The target is Protein prenyltransferase alpha subunit repeat-containing protein 1.

Target sequence: MESEEAAAAAAQAEEDLLRDFERILHDDPLIDEVGFLHPTQFHSLLVDSTNKSTSQYFWCVDHKLAISSSILPDLYRAARRAHSNATLNPSSSPSASDAALIMTHSKALLILCPDLLTAWNSRKMVLSTNYNLSHLKDELRLCALILSYSPKNESTWSHRRWVIKNLAQHLQDMPELIDKESLLVKDMAEKSKMNYRAWRHRCWLIPYMKTKQMS

Starting minibinder sequence: MRPRVYASRRLARLIIDYALRRSPPENDERIARASIENARAAADRDQQLDAIEELAEAFSGSIRRRALRLLERLRREGRDPTDDDFEDFYRG

Predicted structure:
Amino acid sequence: MESEEAAAAAAQAEEDLLRDFERILHDDPLIDEVGFLHPTQFHSLLVDSTNKSTSQYFWCVDHKLAISSSILPDLYRAARRAHSNATLNPSSSPSASDAALIMTHSKALLILCPDLLTAWNSRKMVLSTNYNLSHLKDELRLCALILSYSPKNESTWSHRRWVIKNLAQHLQDMPELIDKESLLVKDMAEKSKMNYRAWRHRCWLIPYMKTKQMS
Amino acid sequence: MRPRVYASRRLARLIIDYALRRSPPENDERIARASIENARAAADRDQQLDAIEELAEAFSGSIRRRALRLLERLRREGRDPTDDDFEDFYRG
Repeated sequence: MESEEAAAAAAQAEEDLLRDFERILHDDPLIDEVGFLHPTQFHSLLVDSTNKSTSQYFWCVDHKLAISSSILPDLYRAARRAHSNATLNPSSSPSASDAALIMTHSKALLILCPDLLTAWNSRKMVLSTNYNLSHLKDELRLCALILSYSPKNESTWSHRRWVIKNLAQHLQDMPELIDKESLLVKDMAEKSKMNYRAWRHRCWLIPYMKTKQMS
Repeated sequence: MRPRVYASRRLARLIIDYALRRSPPENDERIARASIENARAAADRDQQLDAIEELAEAFSGSIRRRALRLLERLRREGRDPTDDDFEDFYRG
């Protein structure tokens, strides 16, 4: 009885952390950097009790998000559980509410663990069922966020290429997209030493650059 | 999953500056030591050196001199930092 009550309380605490994390991500879609801070350094941020964007474990200022590393295992367990529950009855045509849950929980999960292919694949399933150019552009934003702290993560680069391929089939502003993508790759290659994945992505873009210039 | 530590150079500087703006100068040593603990916990040598460099750039005086001395030594010797290197920062 005591161990079952302790397990239930731990699971609830984990789910409360996930709810806070997902609320922050929802409330600020312009977050463009994430950091995972040692708890001692995170504590130095807790000096302003009137800042609504700061809590015991999350700090969000100027579109930058810092998370205390102390909660990462708990947060991951909750995100993994929520994502698994959302995909429990897989379908090629999920309902709108199921699709929203999949996208919400996989976003949190991938920020914590960008190598998890099942989460990337669940996003592809949702996006493939209902093509929405705005949602595909949101995918580029998610990839850029993850690459800001994991610039060599191949799963993220691969998903980004999948997104660009799908955008190229439907987007009128392809030259602008390719220009922005070239700048991102250049920035990643300059800031991350020996980033062969950024270089490979640049090579992958070349056919799109030549087609753009010829048209 | 093991807790990891990471912050980009921009984020690391913003975090230190945020703390310094909201704390009296008497807390500078404590804030600097917190930044050193974050550098110690970073995932690889390049991230550790980046964190120490941002610490040096954010401070002046003794804290800056200690951070620069540590950074110069680690760059010259070309090895991974050890716990003794970070403890040397505390000793002054």

All structures and outcomes here are computed predictions, not experimental measurements.

## Candidate 1

What follows from V to D at position 5 and D to Q at position 46? The binder's loop residue V5 rests against target H38, while its D46 grazes target K193.

Prediction: The candidate ranks far lower than the starting design, the first baseline. No reliable binding arrangement emerges. Putting a charge at a nonpolar contact may be costly, but neither substitution is tested alone.

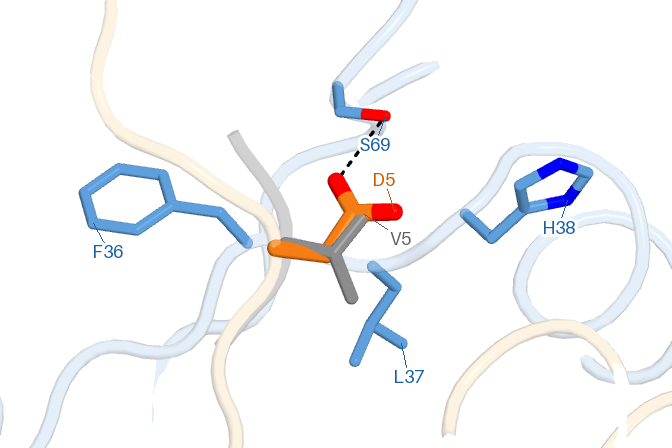
V to D at position 5, with the old side chain gray, the new one orange, and target F36, L37, H38 and S69 blue. Throughout, dashed lines are the polar contacts of just the one model drawn; only those that persist from model to model count as bonds in the text.

## Candidate 2

What about P to H at position 3 and R to L at position 10? Binder P3 touches target S69 and P73, and binder R10 forms a salt bridge with target E33.

Prediction: Computed binding is about the same, so the baseline stays. The histidine still meets target P73. Leucine loses the salt bridge but also removes a positive charge near target K191, effects that may cancel.

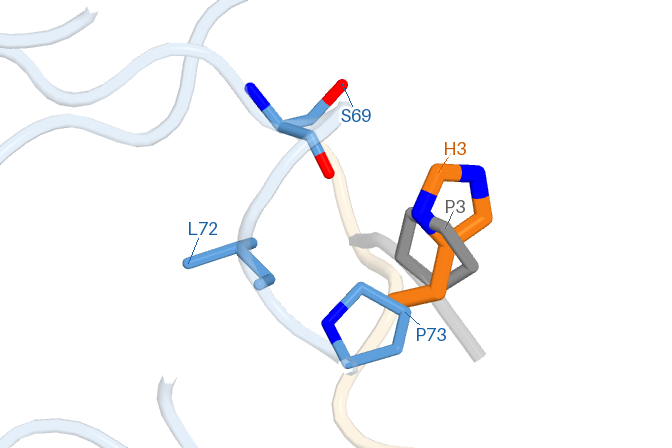
P to H at position 3, beside target S69, L72 and P73.

## Candidate 3

How do R to P at position 4 and A to R at position 34 fare? Binder R4 lies against target F36, and binder A34, in helix 2, against target T40.

Prediction: The pair is expected to hurt greatly, and the binder cannot be placed reliably. Proline may distort the loop, and arginine may be too bulky.

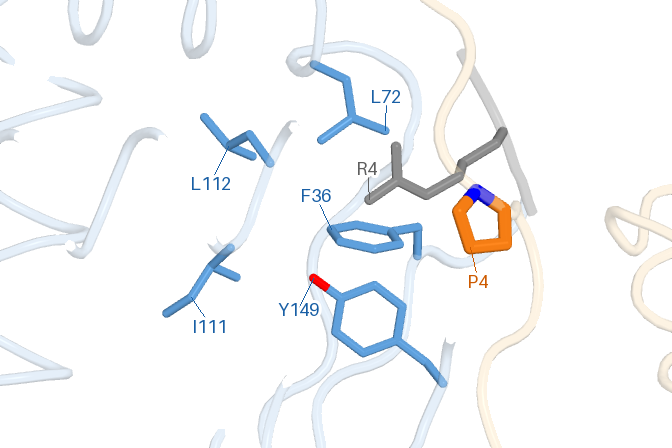
R to P at position 4, near target F36, L72 and Y149.

## Candidate 4

What happens with L to R at position 11 and N to Q at position 38? Binder L11, in helix 1, contacts target K64. Binder N38, in helix 2, hydrogen-bonds to target Q41 and the backbone of target H38.

Prediction: Computed binding goes down sharply, leaving no dependable model of the complex. Arginine could repel the lysine, or the longer glutamine could misplace the hydrogen bonds.

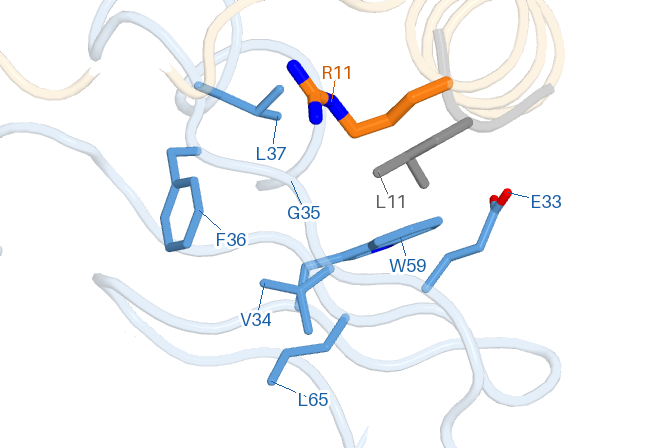
L to R at position 11, laid onto the earlier pose, near target E33, V34 and W59.

## Candidate 5

What do P to L at position 3 and A to T at position 34 do? The binder's proline meets target S69 and P73, and its alanine meets target T40.

Prediction: This candidate ranks much lower. Leucine lies against target F36, L72 and L112, while threonine touches target T40 and Q41. These contacts do not explain the drop.

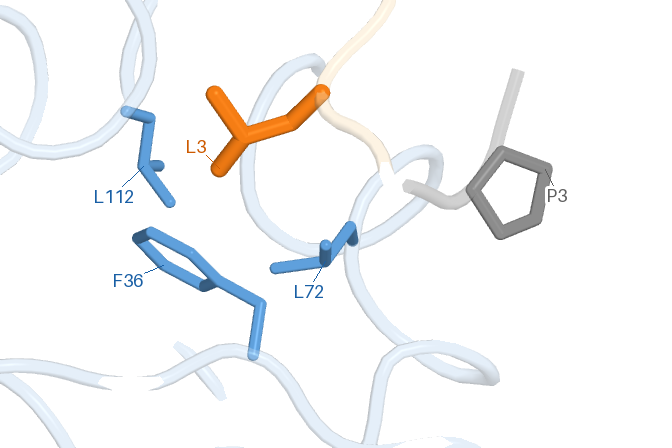
P to L at position 3, with the old binder laid onto the new pose, near target F36, L72 and L112.

## Candidate 6

How does S to A at position 35 fare? The serine, in binder helix 2, hydrogen-bonds to target Q41.

Prediction: Computed binding goes up, and A35 enters the baseline. Alanine only brushes target Q41, so the hydrogen bond appears dispensable. Alanine's stronger preference for helices may steady this segment.

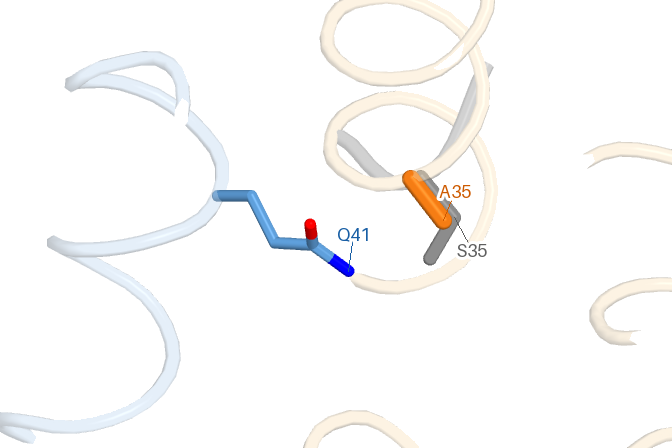
S to A at position 35, beside target Q41.

## Candidate 7

What comes of R to I at position 4? In the baseline, this binder arginine touches target F36 and hydrogen-bonds to the backbone of target Y149.

Prediction: The ranking hardly moves, and R4 is retained. Isoleucine makes only faint contact with target F36, S69 and L72, suggesting that arginine's interactions are not essential.

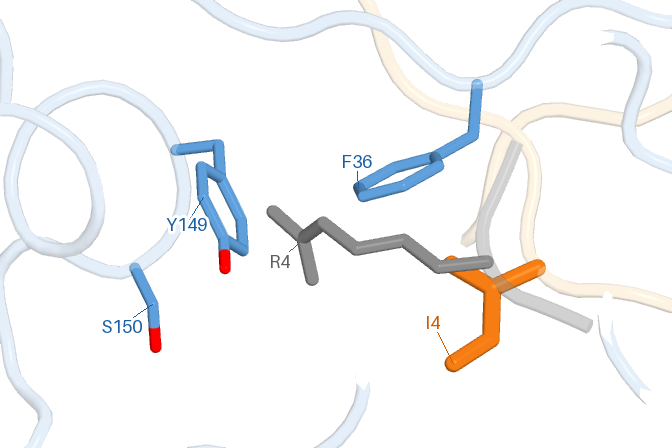
R to I at position 4, near target F36, Y149 and S150.

## Candidate 8

What about I to A at position 15 and N to H at position 38? Binder I15, in helix 1, nestles among target L37, Q41, L45 and W59. Binder N38 hydrogen-bonds to target H38 and Q41.

Prediction: These substitutions are expected to hurt badly. Histidine preserves the hydrogen bonds, but alanine no longer reaches target L37 or W59, and the binder shifts. An underfilled hydrophobic patch is the likelier cause.

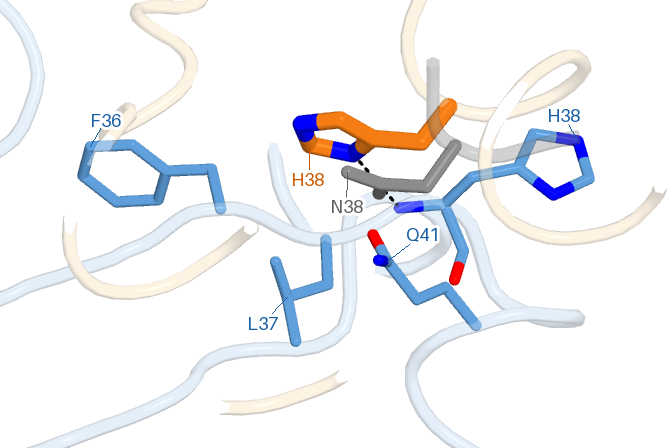
N to H at position 38, near target F36, L37, H38 and Q41.

## Candidate 9

What follows from R to Y at position 10 and A to H at position 35? Binder R10 pairs with target E33, close to target K64, and binder A35 grazes target Q41.

Prediction: The result ranks far below the baseline. Tyrosine leans on target K64 and histidine on target Q41, while binder N38 fits less closely against target H38. Candidate 2 tolerates losing the salt bridge, so added bulk is a more plausible cause.

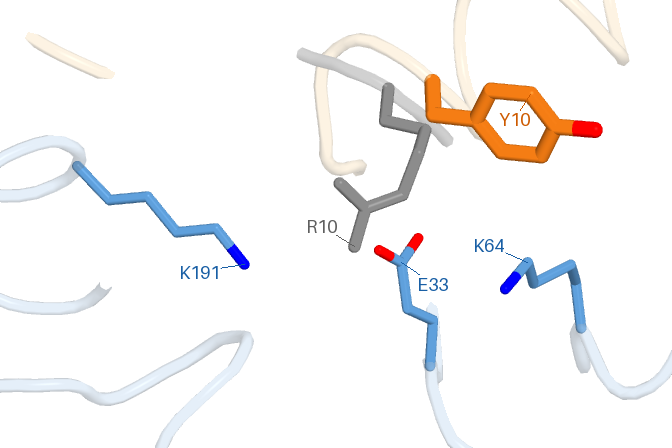
R to Y at position 10, near target E33, K64 and K191.

## Candidate 10

How do Y to H at position 18 and P to L at position 81 fare? Binder Y18, in helix 1, covers target L45, W59 and V61 and hydrogen-bonds to target N51. Binder P81 has no lasting target contact.

Prediction: Computed binding goes down steeply. Histidine keeps only target W59, and leucine stays off the interface. The smaller ring probably cannot span the patch, though position 81 could affect the fold.

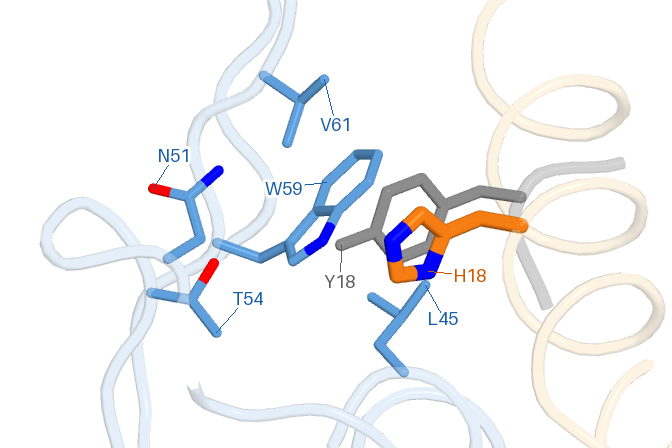
Y to H at position 18, among target L45, N51, W59 and V61.

## Candidate 11

What happens with Y to V at position 18 and A to N at position 19? Binder Y18 spans target L45, N51, W59 and V61, while binder A19 touches target S44.

Prediction: The pair ranks much lower. Asparagine adds a hydrogen bond to target S44, but valine reaches only target W59, and binder R22 loses its salt bridge to target D48. As in candidate 10, losing tyrosine's reach is the likely problem.

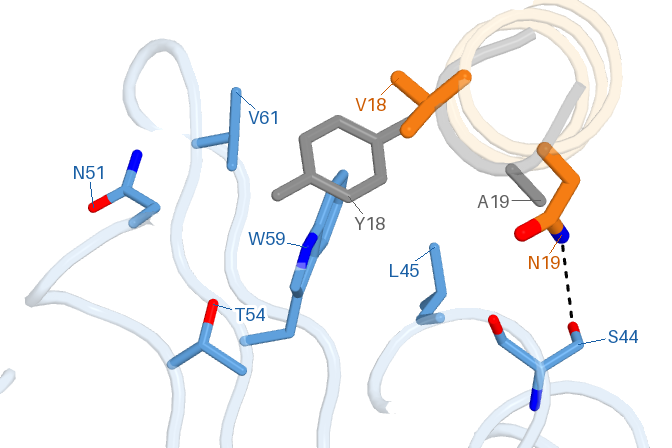
Y to V at position 18 and A to N at position 19, near target S44, L45, N51 and W59.

## Candidate 12

What does R to P at position 4 do alone? The binder's arginine contacts target F36 and the backbone of target Y149.

Prediction: It is expected to hurt severely. Proline only skims target F36 and S69. Isoleucine is tolerated with similarly faint contacts, so proline's constrained backbone is probably responsible, which could also account for candidate 3.

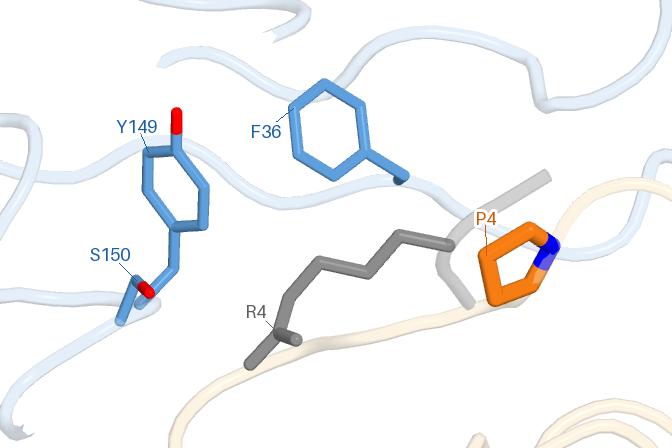
R to P at position 4, near target F36, Y149 and S150.

## Candidate 13

What about M to G at position 1 and A to G at position 34? In the baseline, binder M1 has no persistent partner, and binder A34 touches target T40 and Q41.

Prediction: The candidate ranks higher, and both substitutions carry forward. Binder G1 grazes target C113, binder G34 keeps only light contacts, and binder E37 now meets target H38. Less bulk may let helix 2 settle differently, although neither glycine can be credited alone.

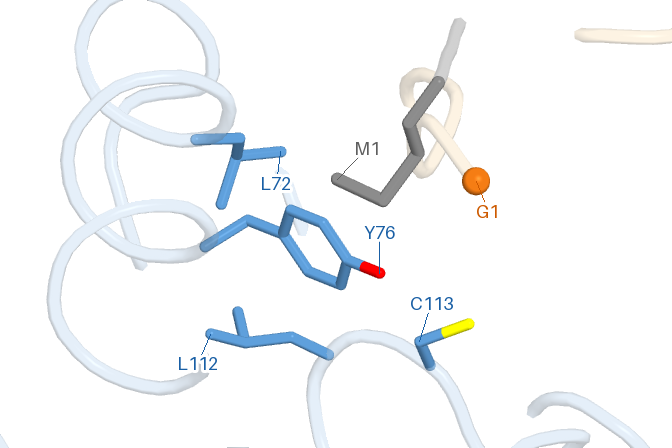
M to G at position 1, near target L72, Y76, L112 and C113.

## Candidate 14

What comes of R to P at position 2 and N to H at position 38? Binder R2 makes no consistent target contact, while binder N38 hydrogen-bonds to target Q41 and the backbone of target H38.

Prediction: Computed binding goes up, making this the baseline. Proline settles against target L72, P73 and Y76. Histidine keeps the hydrogen bonds and also reaches target L37, though binder V5 leaves target H38. Either new nonpolar contact could explain the gain.

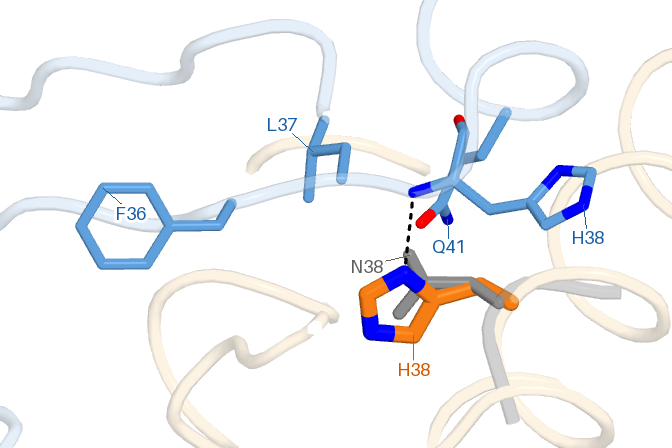
N to H at position 38, beside target F36, L37, H38 and Q41.

## Candidate 15

How do A to L at position 7 and L to Q at position 14 fare? Binder A7 lightly touches target L37, and binder L14 rests on target K64.

Prediction: They are expected neither to help nor to hurt, and are not kept. Leucine fits against target G35 and L37, but glutamine only grazes target K64, and binder H38 loses its hydrogen bond to target Q41. Gains and losses may balance.

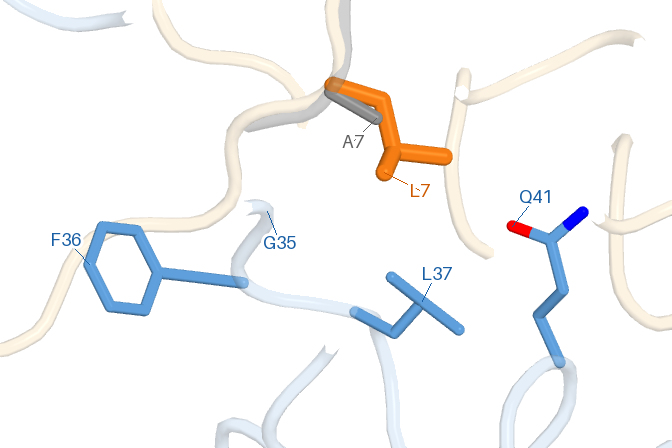
A to L at position 7, near target G35, F36, L37 and Q41.

## Candidate 16

What follows from P to H at position 2 and A to V at position 19? Binder P2 contacts target L72, P73 and Y76, and binder A19 contacts target S44.

Prediction: The candidate ranks about level, and the baseline stands. Histidine loses proline's contacts, while valine adds target L45 and binder V5 regains target H38. Either these compensate or the proline contributes little.

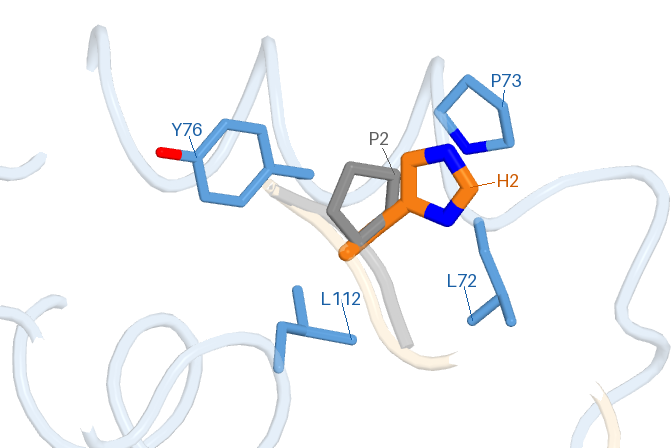
P to H at position 2, near target L72, P73, Y76 and L112.

## Candidate 17

What happens with R to A at position 30 and F to I at position 86? Binder R30 skims target H43 and S44, and binder F86, in helix 5, has no regular target partner.

Prediction: Computed binding is essentially unchanged, and neither is adopted. Alanine brushes target S44 and isoleucine finds no partner, so both positions seem peripheral.

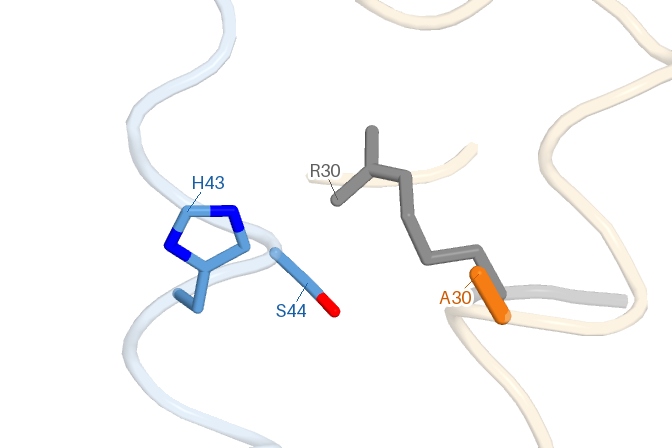
R to A at position 30, near target H43 and S44.

## What does this target want from a binder?

Candidate 14 is the best design and ranks far higher than the start, carrying G1, P2, G34, A35 and H38.

Its sequence: GPPRVYASRRLARLIIDYALRRSPPENDERIARGAIEHARAAADRDQQLDAIEELAEAFSGSIRRRALRLLERLRREGRDPTDDDFEDFYRG

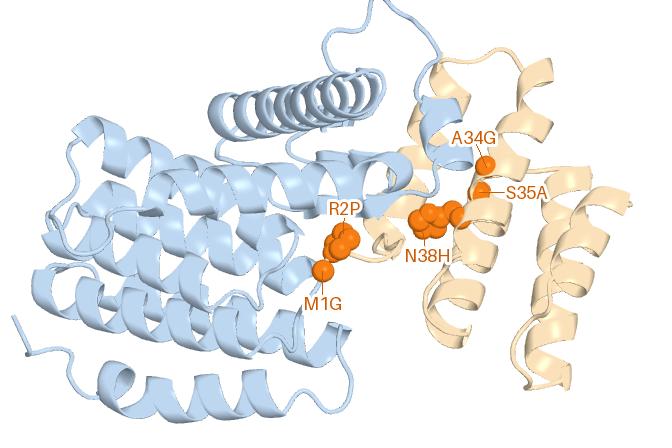
The final complex, with the target pale blue, the binder pale orange, and side chains that differ from the start as orange spheres.

The predictions favor large side chains on binder helix 1: a hydrophobic I15 and an aromatic Y18 over target L45 and W59, with tyrosine also hydrogen-bonding to target N51. On helix 2, they favor small residues at positions 34 and 35, and histidine or asparagine at 38 to hydrogen-bond with target Q41 and the target H38 backbone.

In the opening loop, binder Y6 pairs its backbone with target F36 and binder S8 hydrogen-bonds to target E33, though neither is varied. Binder prolines 2 and 3 cover the nonpolar surface around target L72, but some replacements are tolerated.

The predictions most clearly disfavor proline at binder position 4. Paired substitutions also argue, less directly, against shrinking positions 15 or 18, enlarging 34 or 35, and putting charges at 5 or 11.